Editing a nanobody against a DUF2203 domain-containing protein

The target is a DUF2203 domain-containing protein from Chloroflexota: MTRFYGIDEANEALPDVERILLDLRDQRAELIRLRDAVLAASRGSGSNGSAEQDAPPGDPDAEAPTTGDPDARNPEAAAARRLMRLRMQGLIDQMQAGVTRLVERDVTLREIEAGLIDFPALASGRQIWLCWRLGESDIEWWHELDEGFAGRRRLTDLT

The starting nanobody, numbered sequentially rather than by an antibody scheme, is: QVQLVESGGGLVQPGGSLRLSCAASGFPIIAYAMGWFRQDPGKEREFVAALDGWLSDTAYADSVKGRFTISRDNAKNTLYLQMNNPKPEDTAVYYCARWRSLLGLLRPDDYAYWGQGTQVTVSS

Predicted starting complex, target first:
Amino acid sequence: MTRFYGIDEANEALPDVERILLDLRDQRAELIRLRDAVLAASRGSGSNGSAEQDAPPGDPDAEAPTTGDPDARNPEAAAARRLMRLRMQGLIDQMQAGVTRLVERDVTLREIEAGLIDFPALASGRQIWLCWRLGESDIEWWHELDEGFAGRRRLTDLT
Amino acid sequence: QVQLVESGGGLVQPGGSLRLSCAASGFPIIAYAMGWFRQDPGKEREFVAALDGWLSDTAYADSVKGRFTISRDNAKNTLYLQMNNPKPEDTAVYYCARWRSLLGLLRPDDYAYWGQGTQVTVSS
Repeated sequence: MTRFYGIDEANEALPDVERILLDLRDQRAELIRLRDAVLAASRGSGSNGSAEQDAPPGDPDAEAPTTGDPDARNPEAAAARRLMRLRMQGLIDQMQAGVTRLVERDVTLREIEAGLIDFPALASGRQIWLCWRLGESDIEWWHELDEGFAGRRRLTDLT
Repeated sequence: QVQLVESGGGLVQPGGSLRLSCAASGFPIIAYAMGWFRQDPGKEREFVAALDGWLSDTAYADSVKGRFTISRDNAKNTLYLQMNNPKPEDTAVYYCARWRSLLGLLRPDDYAYWGQGTQVTVSS
């Protein structure tokens, strides 16, 4: 059963919600950085376009690569990519926990980077969304259920 | 309780269109990677399309690129597959699925939760 917020209740929730949203935004930015690092490490392992390969030059014990499996050809790079994937999974778990905390408050997350959320509310016998995003002060905006951020209007227009 | 319920399947003419829906409950779809797979009887499930909830990246099987579009409505917690210009070889049971992790492979074994499937039949 969805709870509905009054304006004062939504404003009281904002400090906790804001902290969750700031964490999610930072966590998403780090997730993008890690993904890009994994992709760059994969290209460096298999690309002749790089100035140097990860394997030491002139290593007499260099292992022969296996056909078609880049991880088998460079085990150290493969291990590094696996470690980065584990770090990414931990970050995903933290972000999922943060989103769960919003869901438990009946707060709907619309966009992570912008920190855009909606609170369910009632106005004049109908359901609406109270709209808020990172950088805004108290709740000032609302929109209909079938509208989004672009269709939002000031609370003074609601009454 | 995580649930995925597909709908919108049916009979469609070649060159027509059909939109599949996957209503998700028990988790917010924005926090997960999700996708569509399809299966003929007696065969392995085949990847169709995926949408990353965290990074907003999409991926498509080569056989559907330019014809199918994956999308979502976070307010309705629903994933979509818009099937434009379907071909008889697109006839299959279509499944909605959620990844266990973001970095999983695009194979059926990487998903933790599956819907019951919806039949799409493209007349020949």

Every structure and outcome here is computed, with edits judged by a model's score for the interface rather than by experiment.

We begin with L55Q, in the binder's CDR2, and this mutant is inferior by the score. It trades a hydrophobic side chain for a polar amide. The model cannot place either version on the target with confidence, so we have no contacts to explain the drop. The starting design remains our reference, the best design so far.

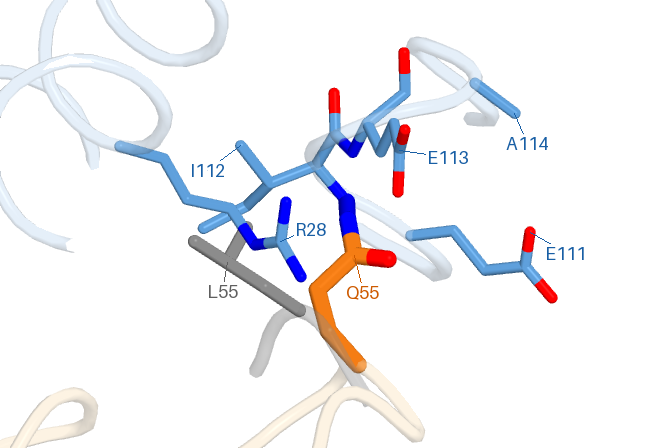
L55Q near target R28 and I112, with the old binder laid onto the new pose, the old side chain gray, the new one orange and target residues blue. The close-ups each come from a single predicted structure, whose polar contacts are dashed; some don't hold up in repeat predictions, and the text doesn't count them.

Next come I30T in CDR1 and L102F in CDR3, which together are expected to hurt. One adds a hydroxyl and the other an aromatic ring, but the pose is still uncertain, and we cannot say which is responsible. Neither is kept.

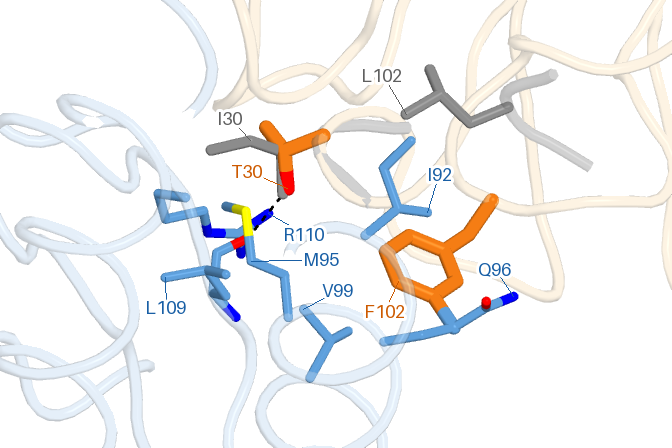
I30T and L102F with target I92, M95, Q96 and L109, the old binder laid onto the new pose.

With L106G, in CDR3, predicted binding is stronger. The binder now has a pose we can read, although the glycine itself makes no lasting contact with the target. Perhaps removing the side chain lets the loop settle differently. This mutant becomes the reference.

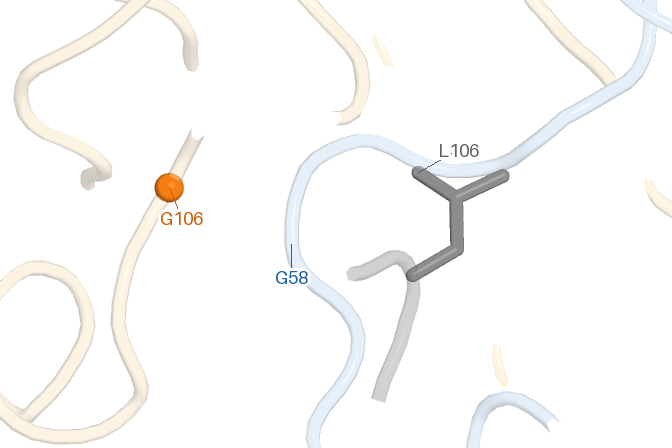
L106G near target G58, with the old binder laid onto the new pose.

Now take W54F, in CDR2, which is far superior by the score. The tryptophan lies against target M95, Q96, V99 and I112, with a backbone hydrogen bond to target R28. Phenylalanine preserves all of this and also reaches target I92. Nearby, target R110 loses a backbone hydrogen bond with binder N74 and gains a contact with binder A75. The smaller, wholly nonpolar ring seems to fit this largely hydrophobic patch better. We carry F54 forward alongside G106.

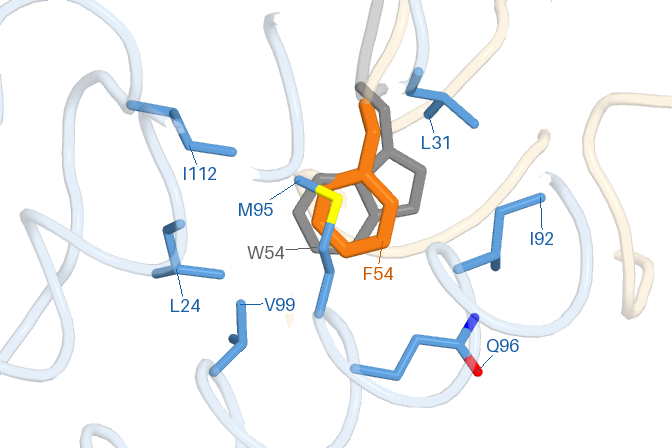
W54F among target I92, M95, Q96, V99 and I112.

L103D, in CDR3, leaves the score about level. The leucine rests on target M88, whereas the charged aspartate finds no regular partner, and the pose moves. That hydrophobic contact appears dispensable, but with nothing gained the reference stands.

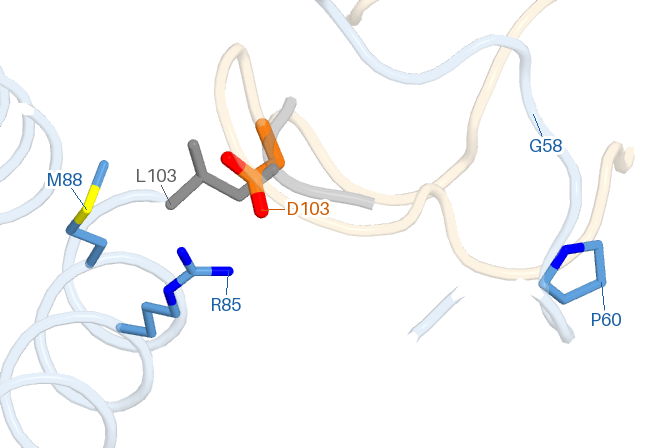
L103D near target R85 and M88.

For F54H, predicted binding is much weaker. Where phenylalanine touches five target side chains, histidine leaves the whole binder without a reliable pose. Its ring is smaller and polar, which suggests that being aromatic is not enough for this patch. We keep F54.

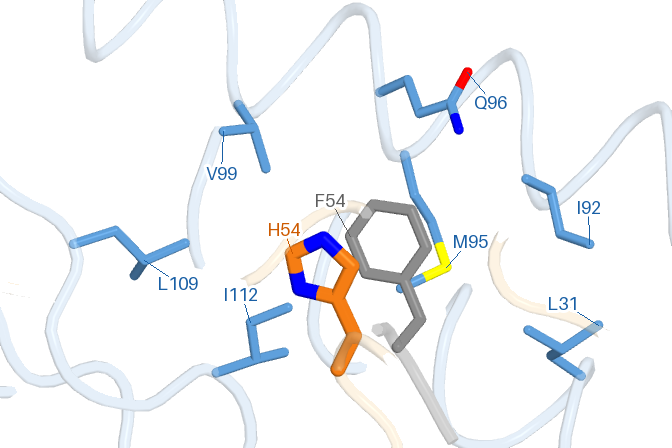
F54H with target I92, M95, Q96, V99 and I112.

The CDR2 edit D57Q is expected to hurt. The aspartate forms a salt bridge with target R35; glutamine offers that arginine only a hydrogen bond, and the binder changes position. The negative charge probably matters here, and D57 stays.

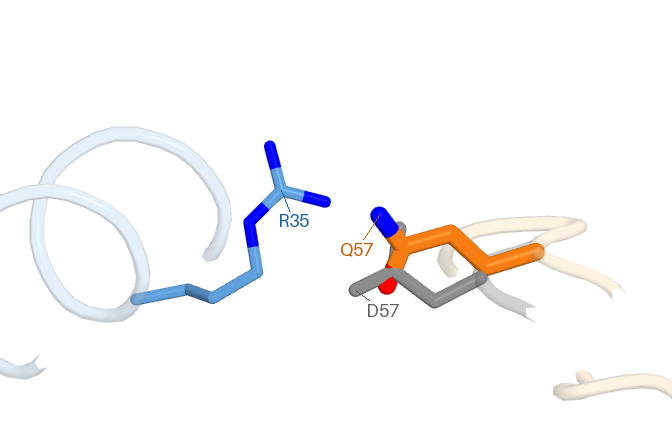
D57Q beside target R35.

Next door, S56P makes little difference to predicted binding. Serine only grazes target R28, while proline sits against target I32. That nonpolar contact brings no net benefit, so the edit is not adopted.

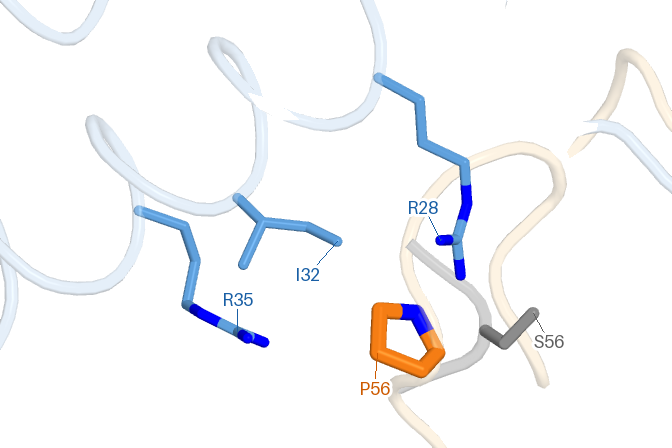
S56P with target R28, I32 and R35.

Back in CDR3, L105F scores about the same as the reference. The pose alters, but neither leucine nor phenylalanine holds a consistent contact with the target. The extra hydrophobic surface apparently goes unused, and we retain leucine.

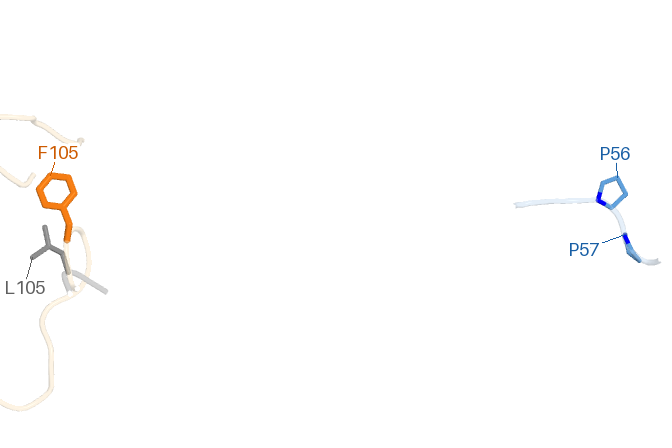
L105F near target P56 and P57.

In CDR1, the mutant Y32Q is inferior by the score. The tyrosine packs against target Q96, whereas glutamine hardly reaches it and the pose shifts. A flexible amide seems a poor substitute for the broad face of a ring.

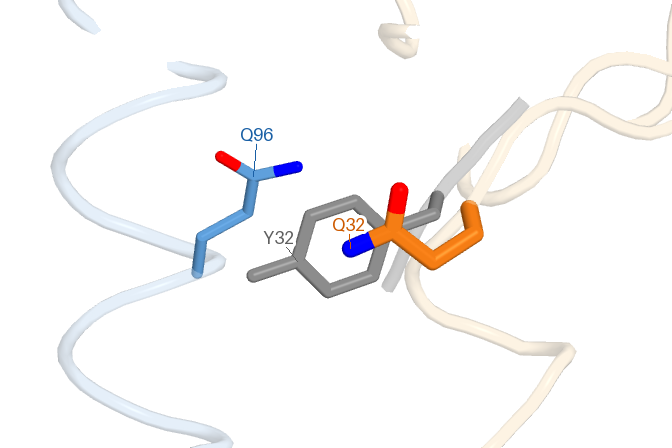
Y32Q beside target Q96.

Y32L, at the same position, also gives weaker predicted binding. Leucine fails to maintain the contact with target Q96, and the binder moves again. Hydrophobic character alone, then, does not appear to replace tyrosine, which stays in the reference.

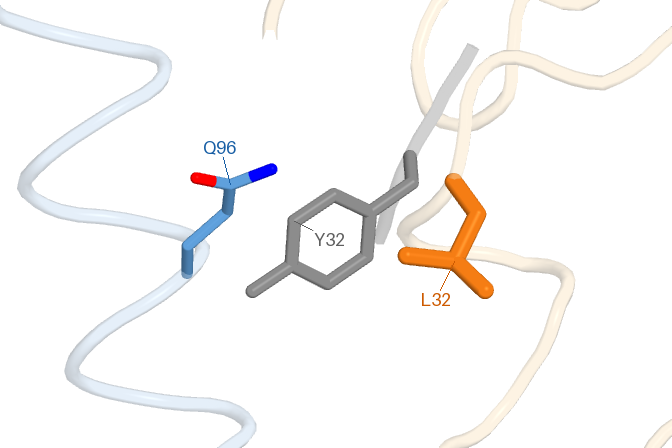
Y32L beside target Q96.

G104T, in CDR3, is expected neither to help nor to hurt. The glycine just brushes target P57, and threonine has no persistent contact at all. The loop seems to tolerate a small branched side chain without profiting from it, so we leave the glycine.

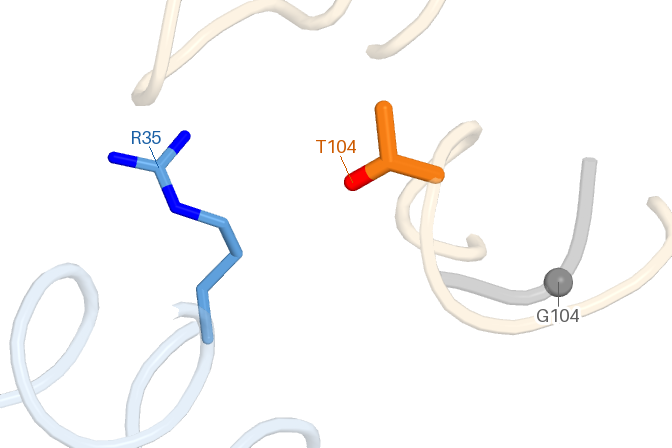
G104T near target R35, with the old binder laid onto the new pose.

Combining I30V in CDR1 with L105R in CDR3 weakens predicted binding. Valine still touches target L109 and I112, as isoleucine does, and position 105 stays out of steady contact. The pose changes, however, and binder A75 comes away from target R110. Either the shorter side chain or the added charge could be responsible, and both edits are dropped.

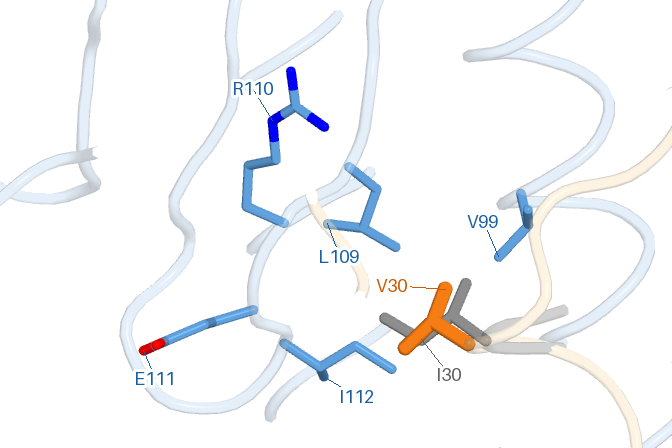
I30V with target L109, R110 and I112.

F54V is expected to hurt a great deal. Valine keeps the backbone hydrogen bond to target R28 and packs against R28 and M95, but gives up target I92, Q96, V99 and I112. As the binder repositions, its P28 leaves target V103, its A31 loses a backbone hydrogen bond to target Q96, and its A75 leaves target R110. New contacts, from binder L102 to target M95 and Q96 and from binder N74 to target R110, do not compensate. Valine is probably too small to fill the site, and F54 stays.

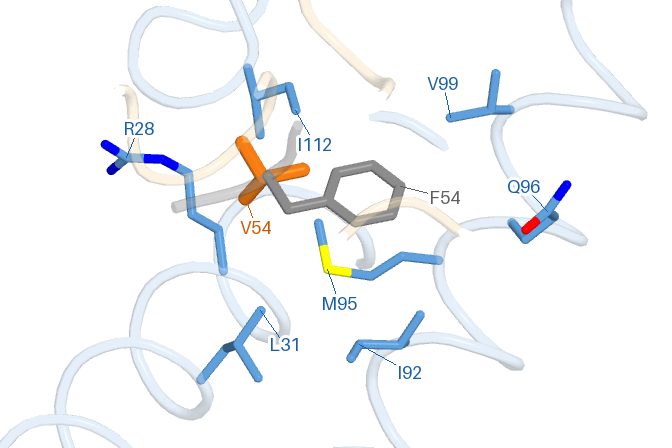
F54V among target R28, I92, M95, Q96, V99 and I112.

With Y32N, the mutant is inferior by the score. The short asparagine cannot hold tyrosine's contact with target Q96, and the pose is displaced. Two amides and a leucine have now fallen short, which points to the size and shape of the ring as the useful feature.

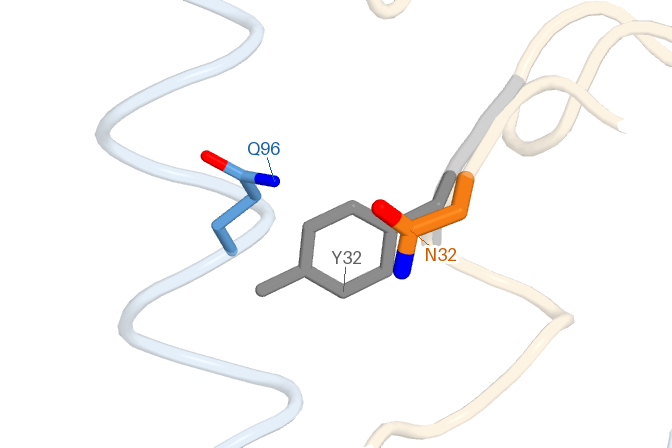
Y32N beside target Q96.

Predicted binding is essentially unchanged by L102Y, in CDR3. Leucine makes only a glancing contact with target P57, while tyrosine lies against target M88 in a shifted pose. As at position 103, touching this methionine seems to count for little, and the reference is unchanged.

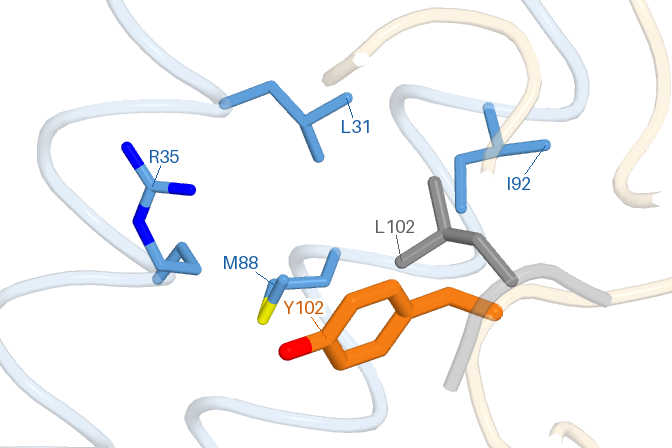
L102Y with target L31, R35, M88 and I92.

The pair I29V in CDR1 and S56T in CDR2 is expected to help. Neither side chain at position 29 has a stable target contact. Threonine 56, though, forms a hydrogen bond with target R28, which serine only skims, while binder A75 loses its contact with target R110. The new bond is a plausible source of the gain, but neither edit is tested alone, so we cannot divide the credit. Both enter the reference.

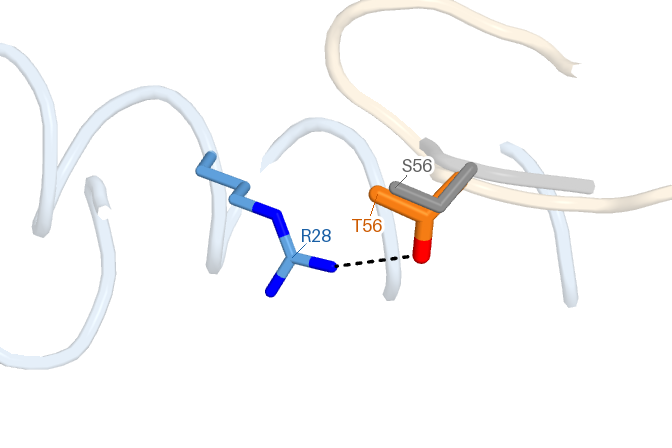
S56T beside target R28.

That mutant is the best of the series. It carries I29V, W54F, S56T and L106G, has a confidently modelled interface, and is far superior to the start by the score. Its sequence is: QVQLVESGGGLVQPGGSLRLSCAASGFPVIAYAMGWFRQDPGKEREFVAALDGFLTDTAYADSVKGRFTISRDNAKNTLYLQMNNPKPEDTAVYYCARWRSLLGLGRPDDYAYWGQGTQVTVSS

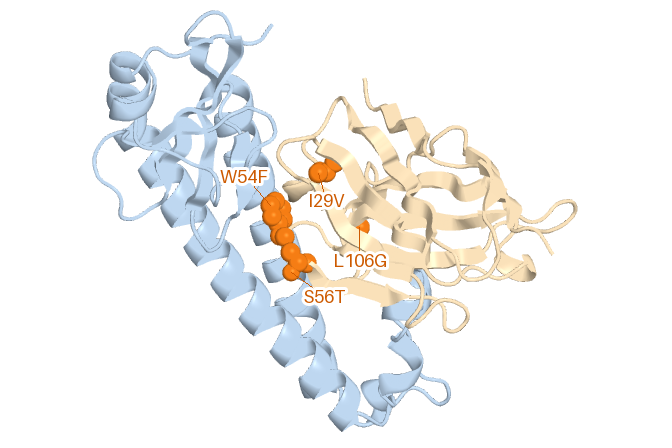
The whole final complex, with the target pale blue, the binder pale orange and the side chains that differ from the start as orange spheres.

So what does this target want? Above all, the predictions favor a nonpolar ring at binder position 54, set against target I92, M95, Q96, V99 and I112. Phenylalanine is much preferred to the bulkier tryptophan, the polar histidine and the small valine. They also favor tyrosine at 32 against target Q96, a negative charge at 57 facing target R35, and glycine over leucine at 106. Threonine at 56, bonded to target R28, is favored in company with valine at 29.

Other contacts in the final model are less well tested. Binder P28 meets target V99 and V103, binder I30 meets target L109 and I112, and binder L55 meets target L31, I32 and R35. Binder F47, A50, W99 and L102 gather around target P57, and binder L103 and L105 both reach target M88. Binder R100 and R107 form salt bridges with target D93, as binder K65 does with target D54, although binder D62 brings a like charge close to that aspartate.

The predictions argue against shrinking the ring at 54 or making it polar, removing the ring at 32, and neutralizing 57. The single edits tried at 102 through 105 change little, so the modelled preference is to protect the CDR1 and CDR2 contacts first.